# Fitting a nanobody to the sheet of a thioesterase domain

The nanobody in this study covered a surface made mostly of β-strands, with loops at its edge. On this face of the target, a thioesterase domain-containing protein, leucines and an isoleucine lay beside a spread of arginines and acidic residues. All structures and outcomes described here came from model predictions, and none from experiment.

Target sequence: MQIRTHLSIQRKWVGQALEVETDHFARASLVTTDAMVVDERGLVHGGFSFGLADYAAMLAVNHPNVVLTSVRVNFVHPVKVGDILLALARVVEKKENKRKVQVEIRVADHAVLEGEFYCVILEKHVFDIVGSSEN

Starting nanobody: DVQLVESGGGLVQAGGSLRLSCAASGFTSGDLEMYWGRQAPGKGREWVSDINGDGSSTYYASSVKGRFTISRDNAKNTLYLQMNNLKPEDTALYYCVKIYLVSPTEVGSVWGQGTQVTVSS

Predicted starting complex, target first:
Amino acid sequence: MQIRTHLSIQRKWVGQALEVETDHFARASLVTTDAMVVDERGLVHGGFSFGLADYAAMLAVNHPNVVLTSVRVNFVHPVKVGDILLALARVVEKKENKRKVQVEIRVADHAVLEGEFYCVILEKHVFDIVGSSEN
Amino acid sequence: DVQLVESGGGLVQAGGSLRLSCAASGFTSGDLEMYWGRQAPGKGREWVSDINGDGSSTYYASSVKGRFTISRDNAKNTLYLQMNNLKPEDTALYYCVKIYLVSPTEVGSVWGQGTQVTVSS
Repeated sequence: MQIRTHLSIQRKWVGQALEVETDHFARASLVTTDAMVVDERGLVHGGFSFGLADYAAMLAVNHPNVVLTSVRVNFVHPVKVGDILLALARVVEKKENKRKVQVEIRVADHAVLEGEFYCVILEKHVFDIVGSSEN
Repeated sequence: DVQLVESGGGLVQAGGSLRLSCAASGFTSGDLEMYWGRQAPGKGREWVSDINGDGSSTYYASSVKGRFTISRDNAKNTLYLQMNNLKPEDTALYYCVKIYLVSPTEVGSVWGQGTQVTVSS
């Protein structure tokens, strides 16, 4: 497994790679913690499920110049602090430099997120193309 | 130390069946998921099938759905793959993987060596 994208990402916020097969599929995991909850009931903010899903999708493409362009996501079950999220991302469509990646995140026996992630593989870093300010 | 050992591979004619086993030994706690993958000669790895910790949820790659069945027997710490209606394109080294909690905040994986399946036409 050789990871070629998102090399500076913070694993505690978006997860860790478990398996990467370039331009085919990836698996990643995220352990949810108290830093991710929205209330005293332990509900985890949906942004962390999304962050894991996006990371897994980018790993499935595994190109240094991959960027996300759009997504279609359903949050199908709440996440509680302490849940261990397991993501499987699969490249299901390739057309020129574009990729469609299907992602599912599960906790134990149920799905918590399902989505389609649309990506492009750029010729060079996005900042070298658009010349925009950093985000 | 955790070890996974696959067995049940072999040479089979197209249309035949095989049942693969993956026996886990050593200490395993916090079991999250197990899965089968495969790798044909000269090709990248391919996902085959997943099963969650208690066996209640199963998932299949489209190329094997309807022909392969994943199951597990947690009392025996054994994962199974029943492969029916085998095709020459199913020829590969089949391996199992276990995903588990290493610590309260860390997930790990352990990989078997694999068992060879060869489907003759």

Residues are numbered sequentially along each chain, without an antibody numbering scheme. The binder began with contacts from its framework and all three binding loops, CDR1 to CDR3. In each round, a script mutated the best design so far, the incumbent, and the variant was compared with it.

## Round 1: Y59Q

Y59Q, in the binder's CDR2, sent computed binding sharply down. The tyrosine had rested against target R106, which also formed salt bridges with binder E33 and D50. With glutamine, the nanobody could not be placed reliably. The broad aromatic ring may have supported that arginine in a way the smaller amide could not.

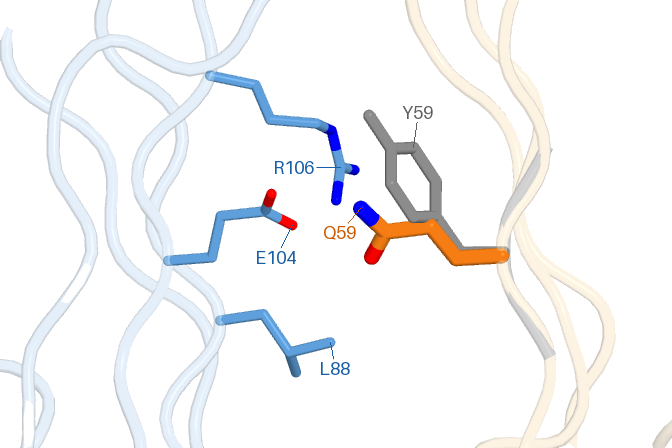
Y59Q overlaid on the incumbent's pose, with the old side chain in gray, the new one in orange, and target L88, E104 and R106 in blue. Each close-up shows one of several predicted models, with close polar atoms joined by dashes; only those that persist from model to model count as bonds in the text.

## Round 2: Y35H/E106H

Pairing Y35H in CDR1 with E106H in CDR3 gave a variant that badly underperformed in silico. Binder Y35 had hydrogen-bonded to target E19 and leaned on target R27, while E106 only grazed the target's Q16 and V31. No dependable pose emerged. The shorter histidine might have fallen short of E19, but neither mutation was tested alone.

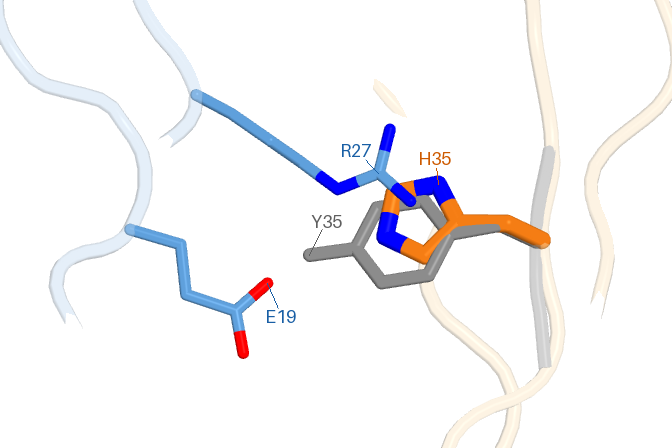
Y35H overlaid on the incumbent's pose, beside target E19 and R27.

## Round 3: E33P

Computed binding fell steeply with E33P in CDR1. The glutamate had formed salt bridges with target R27 and R106 and touched target L86, whereas the variant had no convincing placement. Proline carries no charge and restricts the backbone, and either property could have hurt.

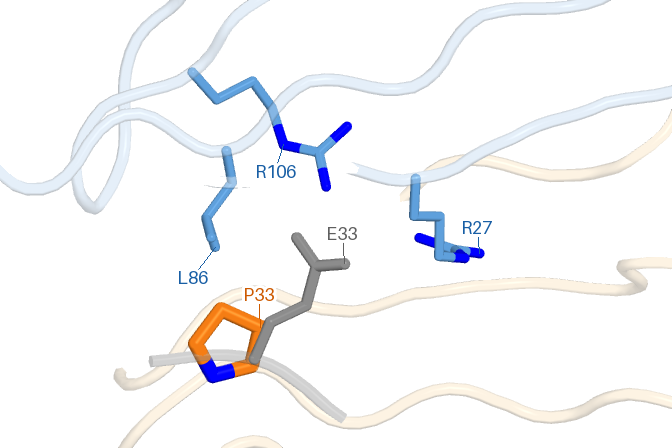
E33P superimposed on the incumbent's pose, with target R27, L86 and R106.

## Round 4: S56R/L101R

The double mutant S56R/L101R outperformed the starting design in silico and became the incumbent. In CDR2, R56 only brushed target D109, as serine had. In CDR3, R101 lay against target I84, as leucine had, a contact that arginine's hydrocarbon stem permits. These unchanged contacts did not explain the gain or reveal which mutation supplied it.

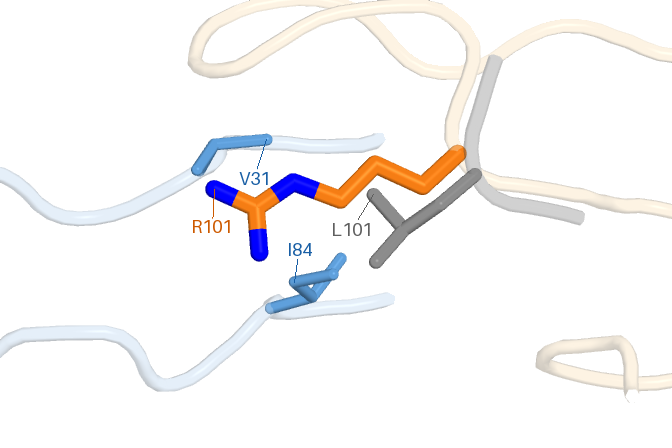
L101R beside target V31 and I84.

## Round 5: E106Y/V107N

With E106Y/V107N in CDR3, computed binding dropped far below the incumbent's. Binder V107 had made a backbone hydrogen bond to target Q16 and nestled against target L18 and S29. Its neighbor E106 had merely skimmed the target's R11, Q16 and V31. The variant's pose was uncertain. A polar amide beside L18 was a plausible cause, though the new tyrosine could also have contributed.

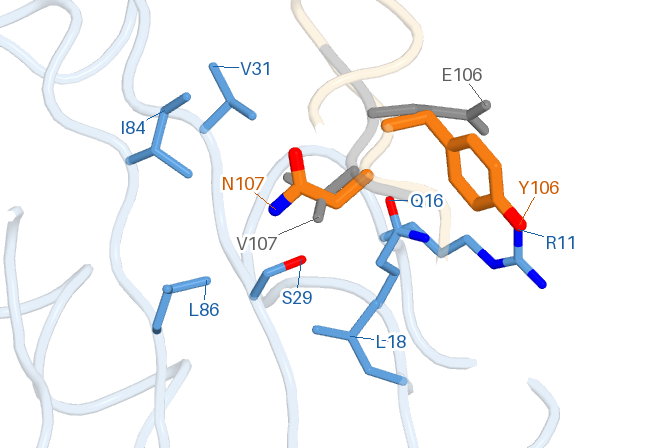
E106Y/V107N overlaid on the incumbent's pose, with target residues including Q16, L18, S29 and V31.

## Round 6: I99L

I99L, also in CDR3, raised computed binding and was carried forward. Isoleucine had contacted target L18, and leucine kept that contact while adding target L86. The two side chains are equal in size but branch at different carbons, so the gain probably reflected a better fit to this hydrophobic patch.

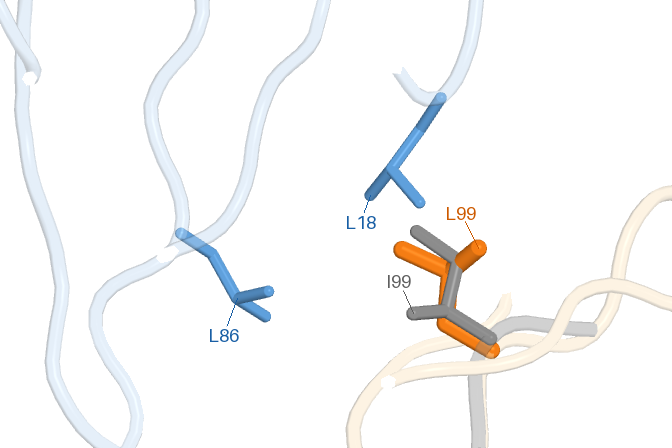
I99L with target L18 and L86.

## Round 7: E33V

The CDR1 mutation E33V underperformed in silico. Valine preserved the contact with target L86 but gave up the incumbent's salt bridge to target R106. Together with the proline result, this suggested that the negative charge mattered and that nonpolar contact alone could not replace it.

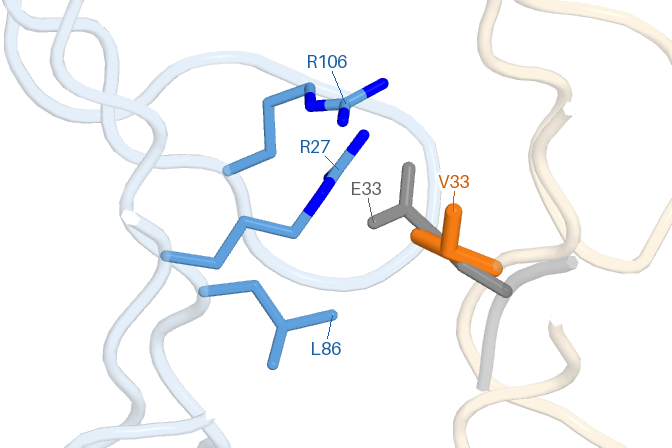
E33V among target R27, L86 and R106.

## Round 8: D54S

Computed binding went up with D54S in CDR2, making this variant the incumbent. The aspartate had lacked a stable partner, while serine hydrogen-bonded to target D109. Nearby, binder N52 gained hydrogen bonds to D109 and to the backbone of target A108. Removing a negative charge may have let CDR2 settle against this acidic loop.

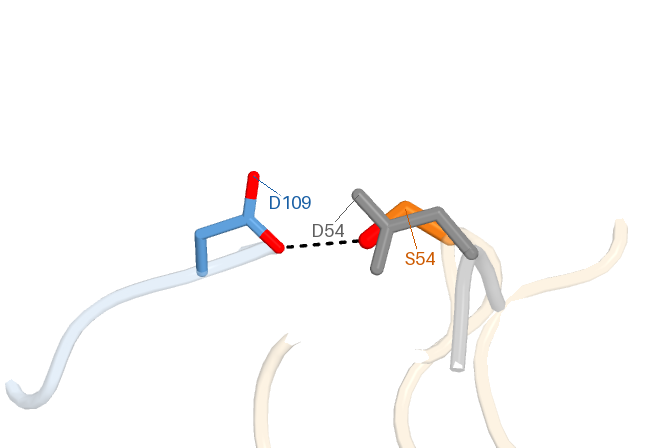
D54S next to target D109.

## Round 9: S109L

S109L, in the binder's CDR3, lowered computed binding. Serine had made no lasting contact with the target. Leucine reached target L18, and binder Y35 gained packing against target E19. The added contacts left the decline unexplained, a reminder that touching more of the target need not improve a design.

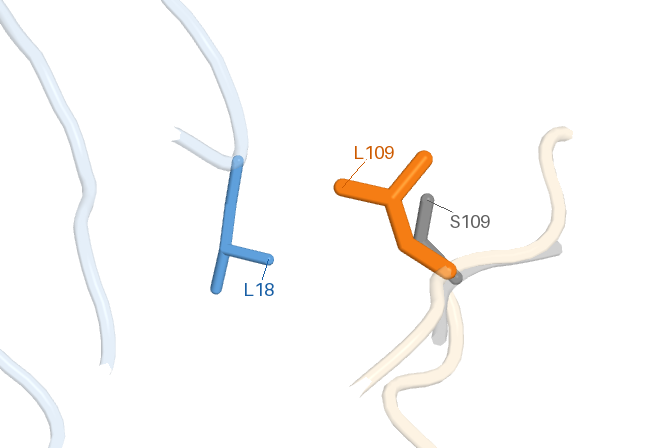
Binder mutation S109L beside target L18.

## Round 10: Y59R

Y59R in CDR2 left computed binding about level, so the incumbent stayed. Like tyrosine, arginine lay against target R106, and it added contact with target L88 and a salt bridge to target E104. It also brought positive charge close to the target's R27 and R106, which may have offset those gains. Elsewhere, binder W47 picked up target F25, and binder S57 traded its hydrogen bond to the backbone of target D109 for one to R106.

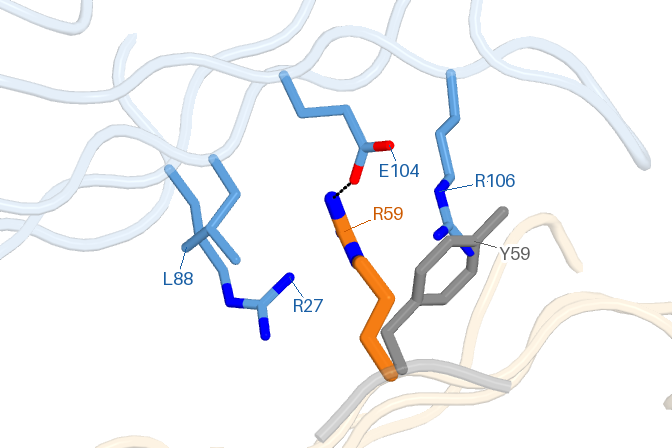
Y59R with target R27, L88, E104 and R106.

## Round 11: Y59D

At the same position, Y59D underperformed in silico by a wide margin. The short aspartate lost the packing against target R106 and placed negative charge near target E104. Binder S57 gained a hydrogen bond to R106, but binder E33 and D50 both lost their salt bridges to it, and framework E46 lost contact with target H24. Charge repulsion and a less supported R106 probably both contributed.

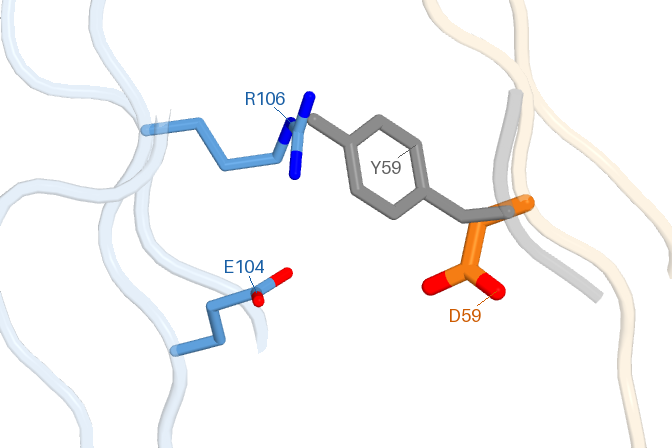
Y59D near target E104 and R106.

## Round 12: V107T

A large fall in computed binding followed V107T in CDR3. Threonine retained the backbone hydrogen bond to target Q16 and the contacts with target L18 and S29, even adding a hydrogen bond to S29. Over in CDR2, a salt bridge that R56 had by then formed with target D109 disappeared. The local contacts did not account for so large a drop, although partly burying a hydroxyl in place of a methyl group may have been costly.

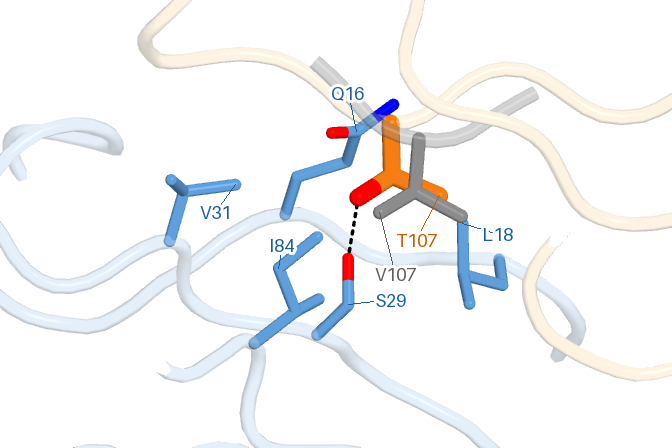
V107T with target Q16, L18, S29, V31 and I84.

## Round 13: R101Y

The CDR3 variant R101Y greatly underperformed the incumbent in silico. Arginine had rested on target I84, and with tyrosine the complex could not be modelled with confidence. Since leucine and arginine had both been accommodated here, the rigid ring may have been the wrong shape for the space.

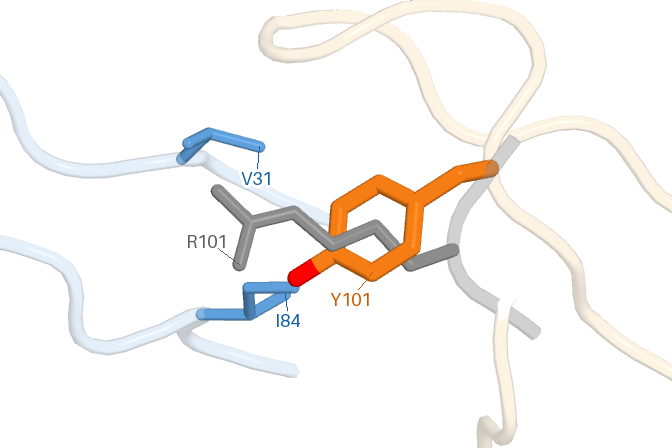
R101Y superimposed on the incumbent's pose, near target V31 and I84.

## Round 14: N52S/S57T

N52S/S57T pushed computed binding up, and both CDR2 mutations were kept. S52 preserved a hydrogen bond to target D109 but lacked asparagine's bond to the backbone of target A108. T57 retained serine's bond to the D109 backbone while adding another hydrogen bond and packing against that residue. A closer fit around D109 could explain the gain, though the two mutations were not separated.

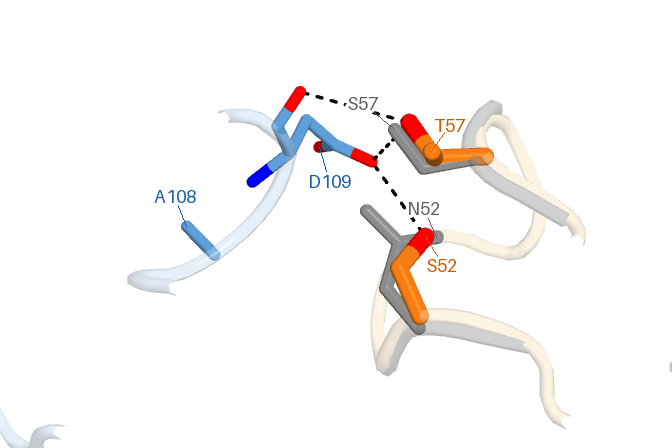
N52S/S57T beside target A108 and D109.

## Round 15: Y59S/S109V

Combining Y59S in CDR2 with S109V in CDR3 drove computed binding far down. Unlike tyrosine, S59 found no steady partner, and binder E33 and D50 lost their salt bridges to target R106. Binder V109 pressed on target L18, which serine had only grazed, while binder V107 shifted from L18 to target I84. Both changes echoed earlier losses at these positions, so neither could take all the blame.

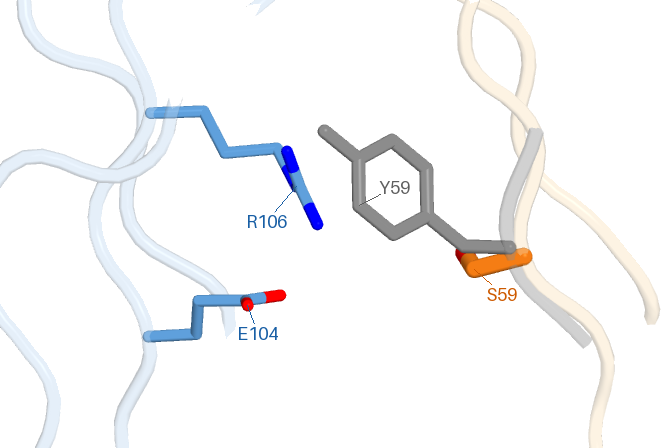
Y59S with target E104 and R106.

## The final design

The best design was the incumbent from round 14, carrying N52S/D54S/S56R/S57T/I99L/L101R. It far outperformed the start in silico, and its interface was predicted with confidence.

Final nanobody: DVQLVESGGGLVQAGGSLRLSCAASGFTSGDLEMYWGRQAPGKGREWVSDISGSGRTTYYASSVKGRFTISRDNAKNTLYLQMNNLKPEDTALYYCVKLYRVSPTEVGSVWGQGTQVTVSS

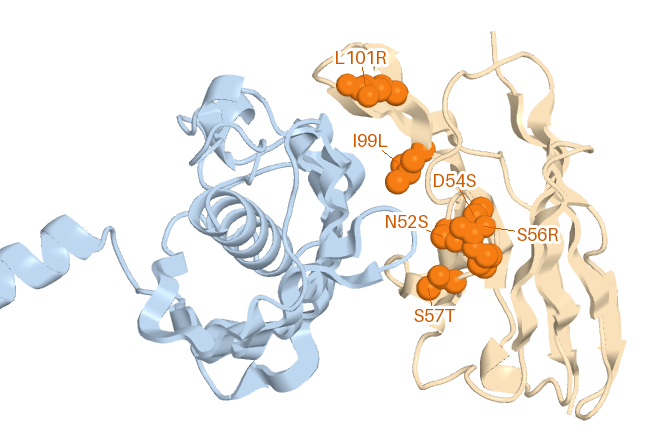
The final complex, with the target in pale blue, the binder in pale orange, and side chains that differ from the start as orange spheres.

## What this target wants from a binder

Opposite the target's R27 and R106, the predictions favored acidic side chains at binder positions 33 and 50. They also favored a large residue at 59 that could lie against R106: tyrosine and arginine fared similarly, while every variant with something smaller fared much worse. Around target D109, the preferred CDR2 offered small hydroxyl side chains at 52, 54 and 57, accompanied by R56.

On the target's L18, I84 and L86 patch, the favored binder residues were leucine at 99, valine at 107 and arginine at 101. Binder Y35 and framework Y95 hydrogen-bonded to target E19. The binder's L32, R45, E46, W47 and W111 completed the interface, though these five, like D50 and Y95, were never varied.

The predictions argued against removing the charge at binder position 33, an acid at 54 or 59, a polar replacement at 107, tyrosine at 101, and a larger hydrophobic residue at 109.